# Minibinder design against a gammaproteobacterial HD domain-containing protein

The target was an HD domain-containing protein from Gammaproteobacteria.

Target sequence (possibly a single domain): MEIVTSFKLVDEILEQFRDVISKDFDGYRNHITRMLNYCHFLLPNISEQDSKKIQIAAVFHDIALWTHDRVDYLVPSYQDCHQWLEKQGLDDWKEEIQIIIDMHHLITEYKGPYNELAEVFRKADLVDFSLGFIKNGVDKSFIKEVKRAIPNANFHKTLIRFTFIQLGRNPLNPLPMMRIKNIYKN

Starting minibinder: MKERKKEIVFSIFKAFLAYIIYLYKNNPGFSKDTFLYYLIMLGVFVIVYTDDDFDDDDDDDDDDDR

This is the structural model for those sequences.
């Protein structure tokens, strides 16, 4: 399977946020690119439309770390995404992409609506988050090739830095984005 | 120097682990998913800050059965 080092749609959207992401741009962009390679490994016959949905979700899934200066925000992240989708005339995709973004931090299986793409995205993000120790069905050799072709660029150090910042702000709830009760409770 | 950095990293690891266990036991908003997420992040923290070769190729981090 060939490694894709640049997703044109991802790069086009991310460029609109370059100044806000600032010094962290390369790390976040490379994280997105690595995880999207894992997504396409897990779903090799993905339709063009579904491939666009996960690319859009990938751009926005952690964007609020920079656009809203908040560690806790699934809500701000999909608000930015919804505004972008409206401008593109893609309002029909809002619900699915919102679920993909909301569920991407789960360690355990998501079984609700839109679970096919949401699970592929969640699994792929966890592969990258864990530095490839969790493989979620992605071949070990492919993960090694992706990591070699698309360097970390300090992304994981950036995640660690944000976690310590949030711990200083709210020691009882340092990863508030893991609290998804309001979205799919009952 | 290298040994002192590892001691500091492992001291932070131990303190953070104790704290997330405390949160899991005493904070109703601290789910099992959150606990597992923190465990993974702690493992990543140790690797990132104790592995001299981390920033480039991670082939040596591959736990091919140690």
């Amino acid at each position: 399977m060939e490694i894709v080092t640049s997703f044109k749609l991802v790069d086009e959207i991310l460029e609109q946020f370059r100044d806000v992401i600032s010094k962290d741009f390369d790390g976040y962009r490379n994280h997105i690119t690595r995880m999207l390679n894992y997504c396409h490994f897990l779903l090799p016959n993905i339709s063009e439309q579904d491939s666009k949905k996960i690319q859009i979700a990938a751009v926005f899934h952690d964007i609020a770390l920079w656009t809203h200066d908040r560690v806790d925000y699934l809500v701000p992240s999909y608000q930015d995404c919804h505004q972008w989708l409206e401008k593109q005339g893609l309002d029909d995709w809002k619900e699915e992409i919102q679920i993909i973004i909301d569920m991407h931090h789960l360690i355990t299986e998501y079984k609700g609506p839109y679970n096919e793409l949401a699970e592929v995205f969640r699994k792929a993000d966890l592969v990258d988050f864990s530095l490839g120790f969790i493989k979620n069905g992605v071949d070990k050799s492919f993960i090694k090739e992706v990591k070699r072709a698309i360097p970390n660029a300090n992304f994981h150090k950036t995640l660690i830095r944000f976690t310590f910042i949030q711990l200083g702000r709210n020691p009882l709830n340092p990863l508030p984005m893991m609290r998804i009760k309001n979205i799919y409770k009952n | 120097m290298k040994e002192r950095k590892k001691e500091i990293v492992f001291s932070i690891f131990k303190a953070f682990l104790a704290y997330i266990i405390y949160l899991y036991k005493n904070n109703p908003g601290f789910s099992k998913d959150t606990f597992l997420y923190y465990l993974i992040m702690l493992g990543v923290f140790v690797i990132v800050y104790t592995d001299d070769d981390f920033d480039d190729d991670d082939d040596d981090d591959d736990d091919d059965d140690r």

All structures and binding effects here were model predictions, and experiments might show otherwise.

1. The first candidate made the replacements T34->M + Y38->F in the starting binder's second helix. T34 had touched target M178, while Y38 lay against target P174 and L175 and hydrogen-bonded to the L175 backbone. The predicted effect was positive, and this became the template, the best design so far and the base for further replacements. M34 added contacts with target L175 and R179, F38 traded the hydrogen bond for contact with target T163, and binder F16 reached target F164. Broader nonpolar packing probably helped.

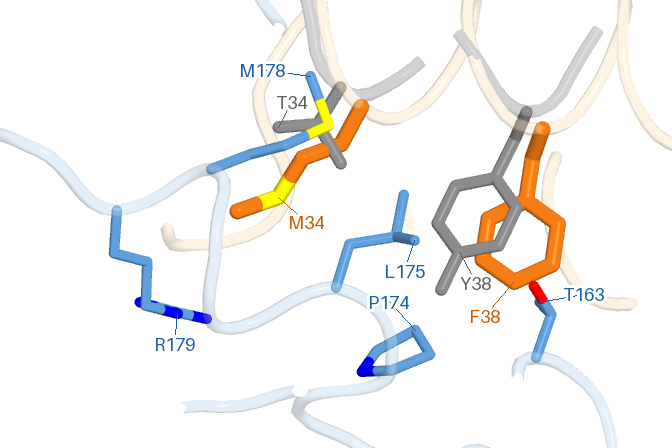
T34->M + Y38->F beside target T163, P174, L175, M178 and R179, with old side chains gray, new ones orange and target residues blue. The close-ups each come from a single predicted structure, whose polar contacts are dashed; a bond that most other predictions lack is treated as absent in the text.

2. Next came Y19->F + Y37->F + F38->L. Y19, in the first helix, had touched target L167 and hydrogen-bonded to the P171 backbone. Y37 had met target I107, F129, L175, M177 and M178, and F38 target T163, P174 and L175. The set was predicted to be neutral and was not kept. F19 touched P171 without the hydrogen bond, F37 lost I107, and L38 retained only L175. Small shifts elsewhere, including binder L23 settling against target L172, may have compensated.

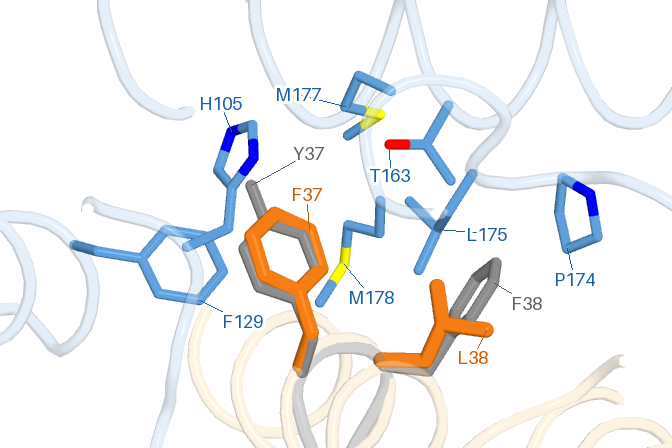
Y37->F + F38->L among target F129, T163, P174, L175, M177 and M178.

3. D57->N + D58->E altered the binder's acidic tail, where D57 had no lasting partner and D58 touched target K144 and formed a salt bridge with R148. By the model, binding was about as likely as before, so the template stood. Neither new residue held on to the target, suggesting that this salt bridge contributed little.

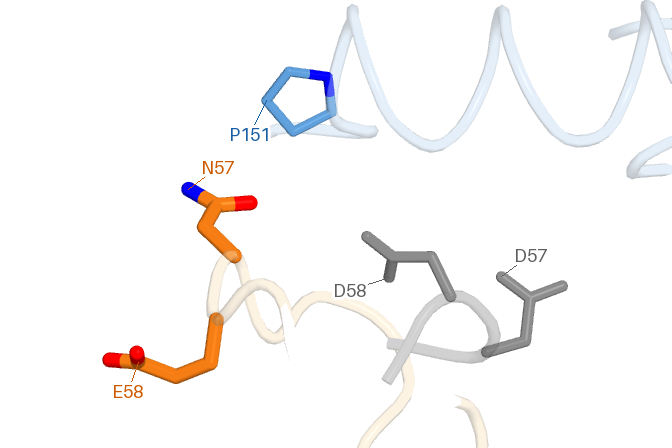
D57->N + D58->E near target P151, with the old binder superimposed on the new pose.

4. In L23->H + D33->I + V44->A, the old L23 had only grazed target P171, L172 and P174, D33 had touched target I107, and V44 had sat against target S130, L131 and H156. The candidate was predicted to be strongly deleterious and was dropped. It could not be placed reliably on the target, so no new contacts could explain the result. Alanine may have left a gap at position 44, but any of the three replacements could have been responsible.

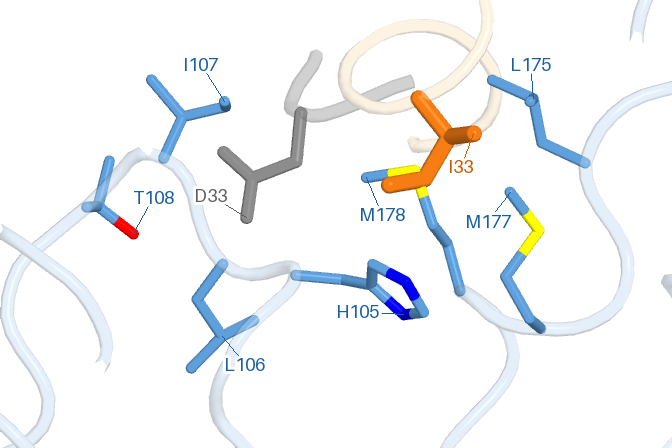
D33->I near target L106, I107, T108 and M178, with the candidate superimposed on the template's pose.

5. F16->L replaced a first-helix ring that had rested on target F164 and L167. The model rated this candidate more likely to bind, and it became the template. L16 kept only F164, but binder L23 gained contact with target L172, and binder Y37 with target H105. The smaller hydrophobic side chain perhaps let both helices settle more snugly.

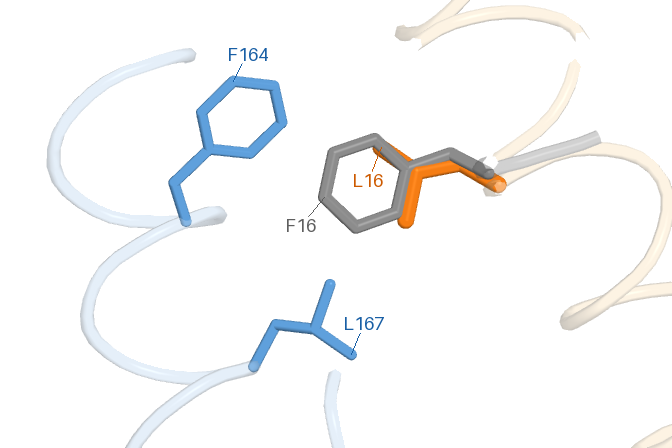
F16->L beside target F164 and L167.

6. Y19->F + D33->Q + I47->V spanned both helices. Y19 had lain on target L167 and P171, bonding to the latter's backbone; D33 had touched target L106, and I47 target L131 and F133. The predicted effect was negligible, leaving the template unchanged. All three kept their packing partners, and Q33 hydrogen-bonded to target T108 and the I107 backbone. Those bonds may have offset the one lost at position 19, or none mattered much.

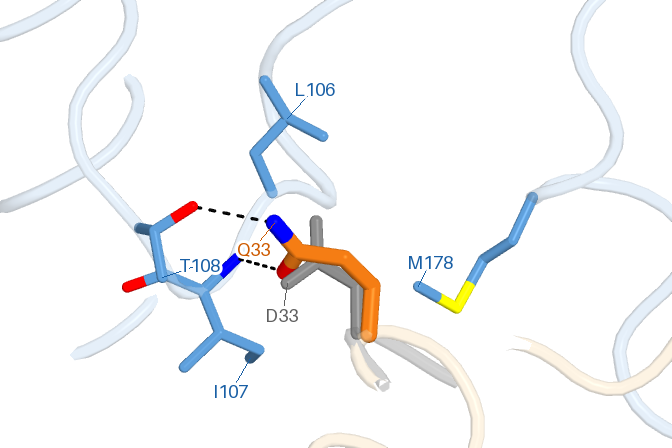
D33->Q with target L106, I107, T108 and M178.

7. N27->Y + D55->L changed two loop residues: N27 had hydrogen-bonded to the backbone of target L172, and D55 had touched target N154. Predicted to be neutral, the pair was set aside. Y27 leaned on L172 while binder L23 lost that contact, plausibly an even exchange. L55 found no stable partner, and binder F54 left target L131.

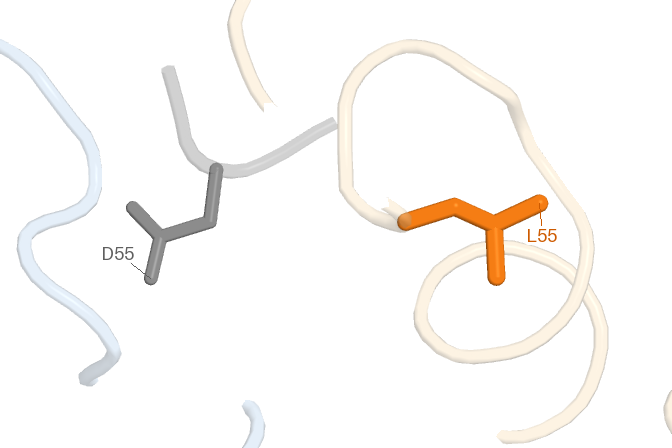
D55->L, with the old binder superimposed on the new pose and no target residue near enough to draw.

8. Before N27->E + F38->V + V44->L, N27 had bonded to the target L172 backbone, F38 had covered target T163, P174 and L175, and V44 had met target S130, L131 and H156. This candidate was far less likely to bind, by the model, and was discarded. E27 merely brushed L172, and V38 kept only L175. L44 added target F129, but binder I47 lost L131 and binder Y49 lost target K157. Too little bulk at 38 and too much at 44 may have unseated the second helix.

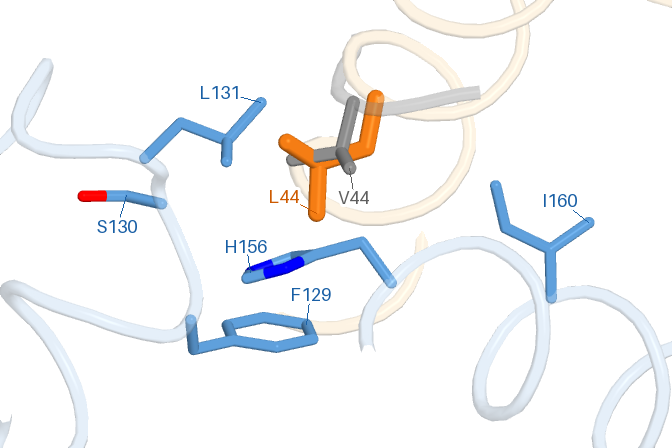
V44->L among target F129, S130, L131, H156 and I160.

9. L23->K + F45->W + D57->E followed. L23 had rested on target L172 and P174, and F45 on target I160 and F164, while D57 had no regular contact. The predicted effect was strongly negative, and the template was retained. K23 hardly reached L172, W45 lost F164, and E57 stayed free. Binder L16, Y19 and N27 also lost contacts, although D33 and I40 gained some. A charge at a nonpolar patch, an oversized ring, or both may have loosened the first helix from the target.

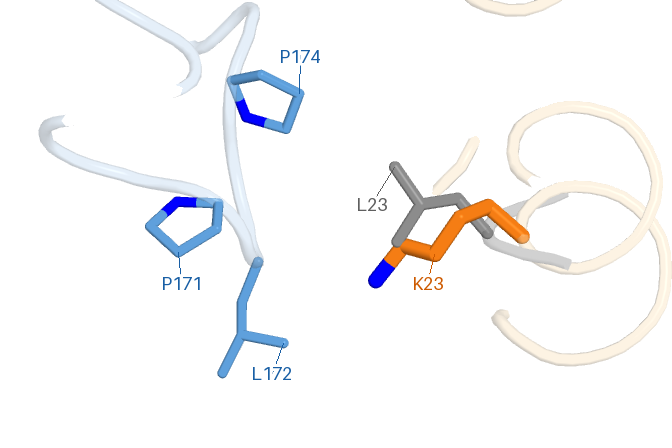
L23->K beside target P171, L172 and P174.

10. Of the residues changed in M41->L + G43->I + D59->P, only M41 had consistently touched the target, at F129, I160 and T163. The combination was predicted to be beneficial and became the template. L41 kept the same partners, I43 reached target F133, and P59 made no lasting contact. Binder D33 also gained hydrogen bonds to the backbone of target I107 and T108. Added hydrophobic contact and removal of a flexible glycine from the helix were plausible reasons, though no replacement was tested alone.

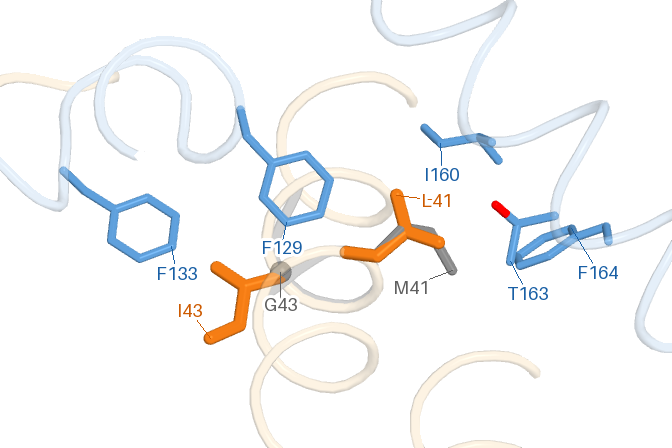
M41->L + G43->I with target F129, F133, I160, T163 and F164.

11. The next candidate carried D33->Q + Y37->F + D64->A. D33 had touched target L106 and hydrogen-bonded to I107 and T108; Y37 had nestled among target H105, I107, F129, L175, M177 and M178; D64 had been unengaged. Predicted binding hardly moved, and the template stayed. Q33 lost only the T108 backbone bond, F37 lost only H105, and A64 remained free, so the important interactions apparently survived.

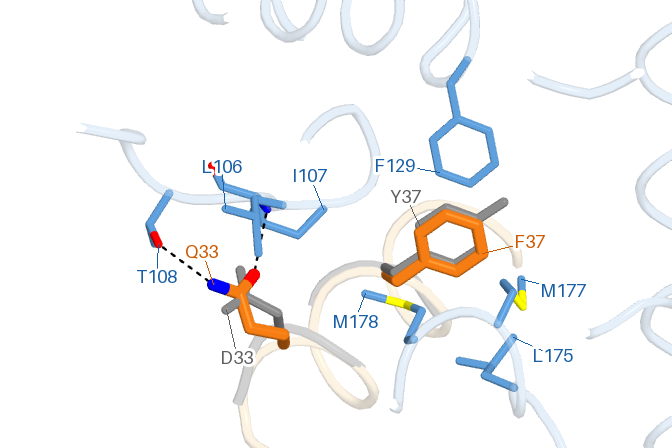
D33->Q + Y37->F among target L106, I107, T108, F129, L175 and M178.

12. Y37->F alone removed the hydroxyl from the ring lying against target H105, I107, F129, L175, M177 and M178. It was predicted to be neutral and was not adopted. F37 kept every partner, suggesting that the ring did the work.

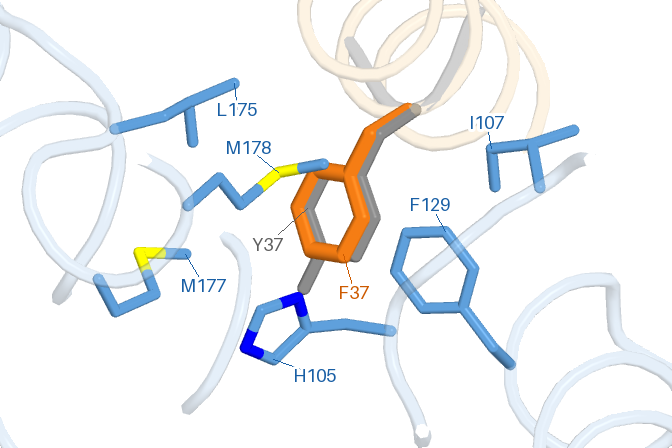
Y37->F surrounded by target H105, I107, F129, L175, M177 and M178.

13. D63->E lengthened a tail residue that had just skimmed target K144. The model found binding neither more nor less likely, and the template was kept. E63 had no persistent contact, as might be expected in a mobile tail.

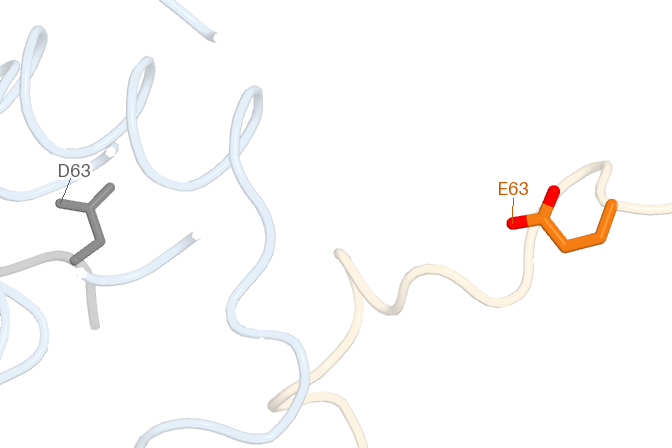
D63->E, with the old binder overlaid on the new pose and no target residue within drawing range.

14. F38->Y restored the starting residue where F38 had touched target T163, P174 and L175. The predicted effect was neutral, so F38 remained. Y38 had the same partners, without its original hydrogen bond. Either ring seemed to fit, hinting that M34 had driven the first candidate's gain, although the template had since changed.

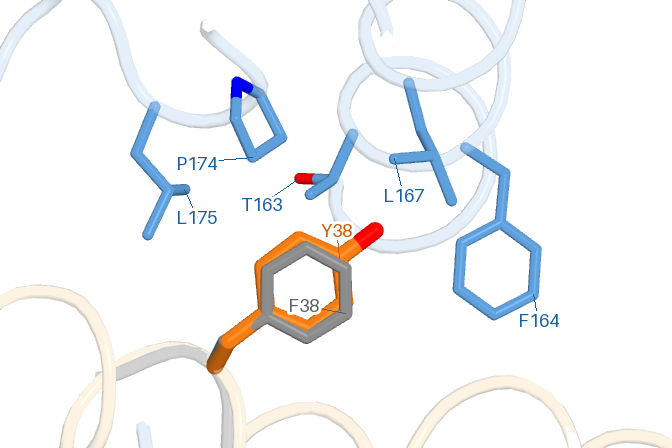
F38->Y near target T163, F164, L167, P174 and L175.

15. M34->I + V44->L + I47->F exchanged hydrophobic residues along the second helix. M34 had touched target L175, M178 and R179; V44 target S130, L131 and H156; and I47 target L131 and F133. Binding became much less likely, by the model, and the candidate was rejected. I34 lost R179, L44 left H156 for target F129 and F133, and F47 kept its partners. Binder D33, Y37 and L41 lost contacts, although the G29 backbone bonded to target R179. As in candidate 8, leucine at 44 may have crowded the interface, but its effect was not isolated.

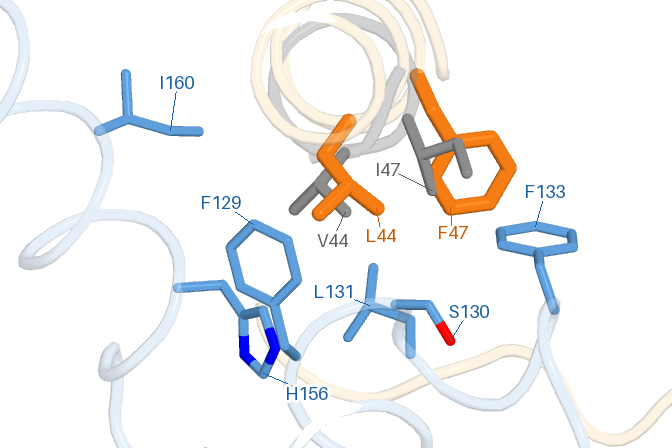
V44->L + I47->F against target F129, S130, L131, F133 and H156.

16. D33->Q + D64->A replaced the aspartate facing target L106, I107 and T108 and another without a partner. No appreciable effect was predicted, and neither was carried forward. Q33 kept hydrogen bonds to the I107 backbone and T108 side chain, probably enough to stand in for aspartate. A64 stayed free, and the backbone of binder G29 bonded to target R179.

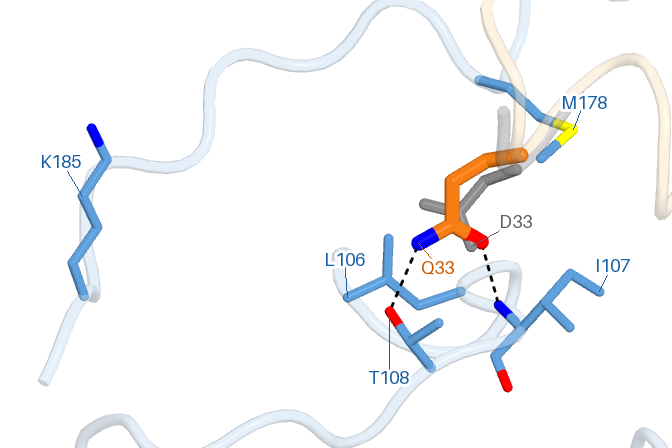
D33->Q near target L106, I107, T108, M178 and K185.

17. D33->Q + Y37->F paired the residue bonded to target I107 and T108 with the ring set among target H105, I107, F129, L175, M177 and M178. This candidate was predicted to be neutral, and the template held. Q33 again lacked the T108 backbone bond, F37 kept all its partners, and binder L41 lost target I160. Both replacements seemed to preserve the chemistry their sites needed.

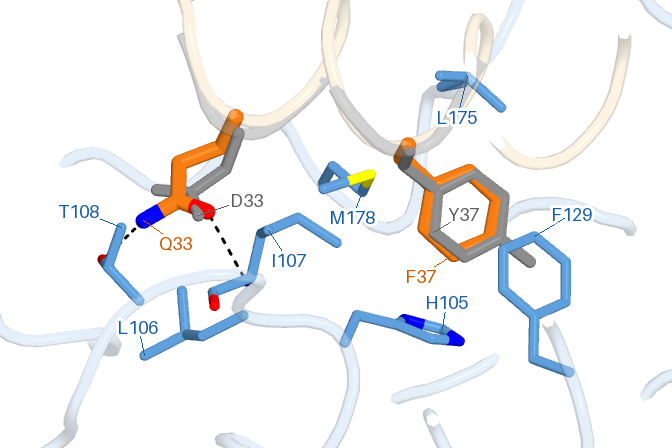
D33->Q + Y37->F with target H105, I107, T108, F129, L175 and M178.

The best design was candidate 10, which carried F16->L + T34->M + Y38->F + M41->L + G43->I + D59->P. By the model, it was far more likely to bind than the starting design, and its interface was predicted with confidence.

Final sequence: MKERKKEIVFSIFKALLAYIIYLYKNNPGFSKDMFLYFLILLIVFVIVYTDDDFDDDDPDDDDDDR

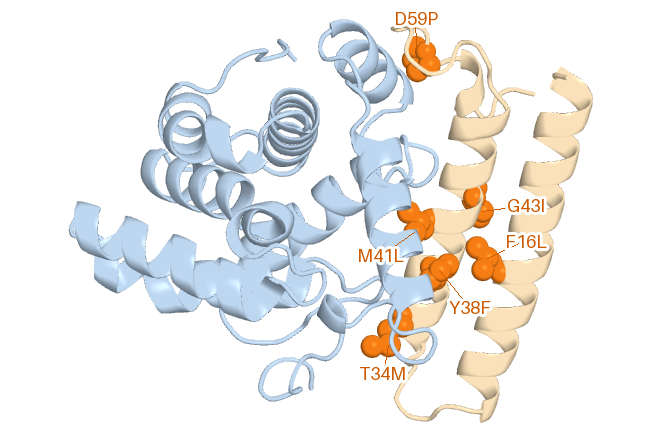
The final complex, with the target pale blue, the binder pale orange and side chains that differ from the start as orange spheres.

The predictions favored a largely hydrophobic second helix as the core of the interface. This meant methionine at binder position 34 against target L175, M178 and R179, and phenylalanine or tyrosine at 37 and 38 around target L175. Further along, binder L41 and F45 covered target I160, I43 and I47 met target F133, and a compact valine at 44 fitted against target S130, L131 and H156. At the edges, the model favored leucine over phenylalanine at 16 and accepted aspartate or glutamine at 33 to hydrogen-bond with target I107 and T108. Replacements confined to the acidic tail made little predicted difference.

The predictions disfavored candidates that changed the size of binder V44 or put histidine or lysine in place of L23. These always came with other replacements, including isoleucine at 33 or 34, valine at 38, tryptophan at 45 and phenylalanine at 47, so the evidence was against the combinations rather than any one residue.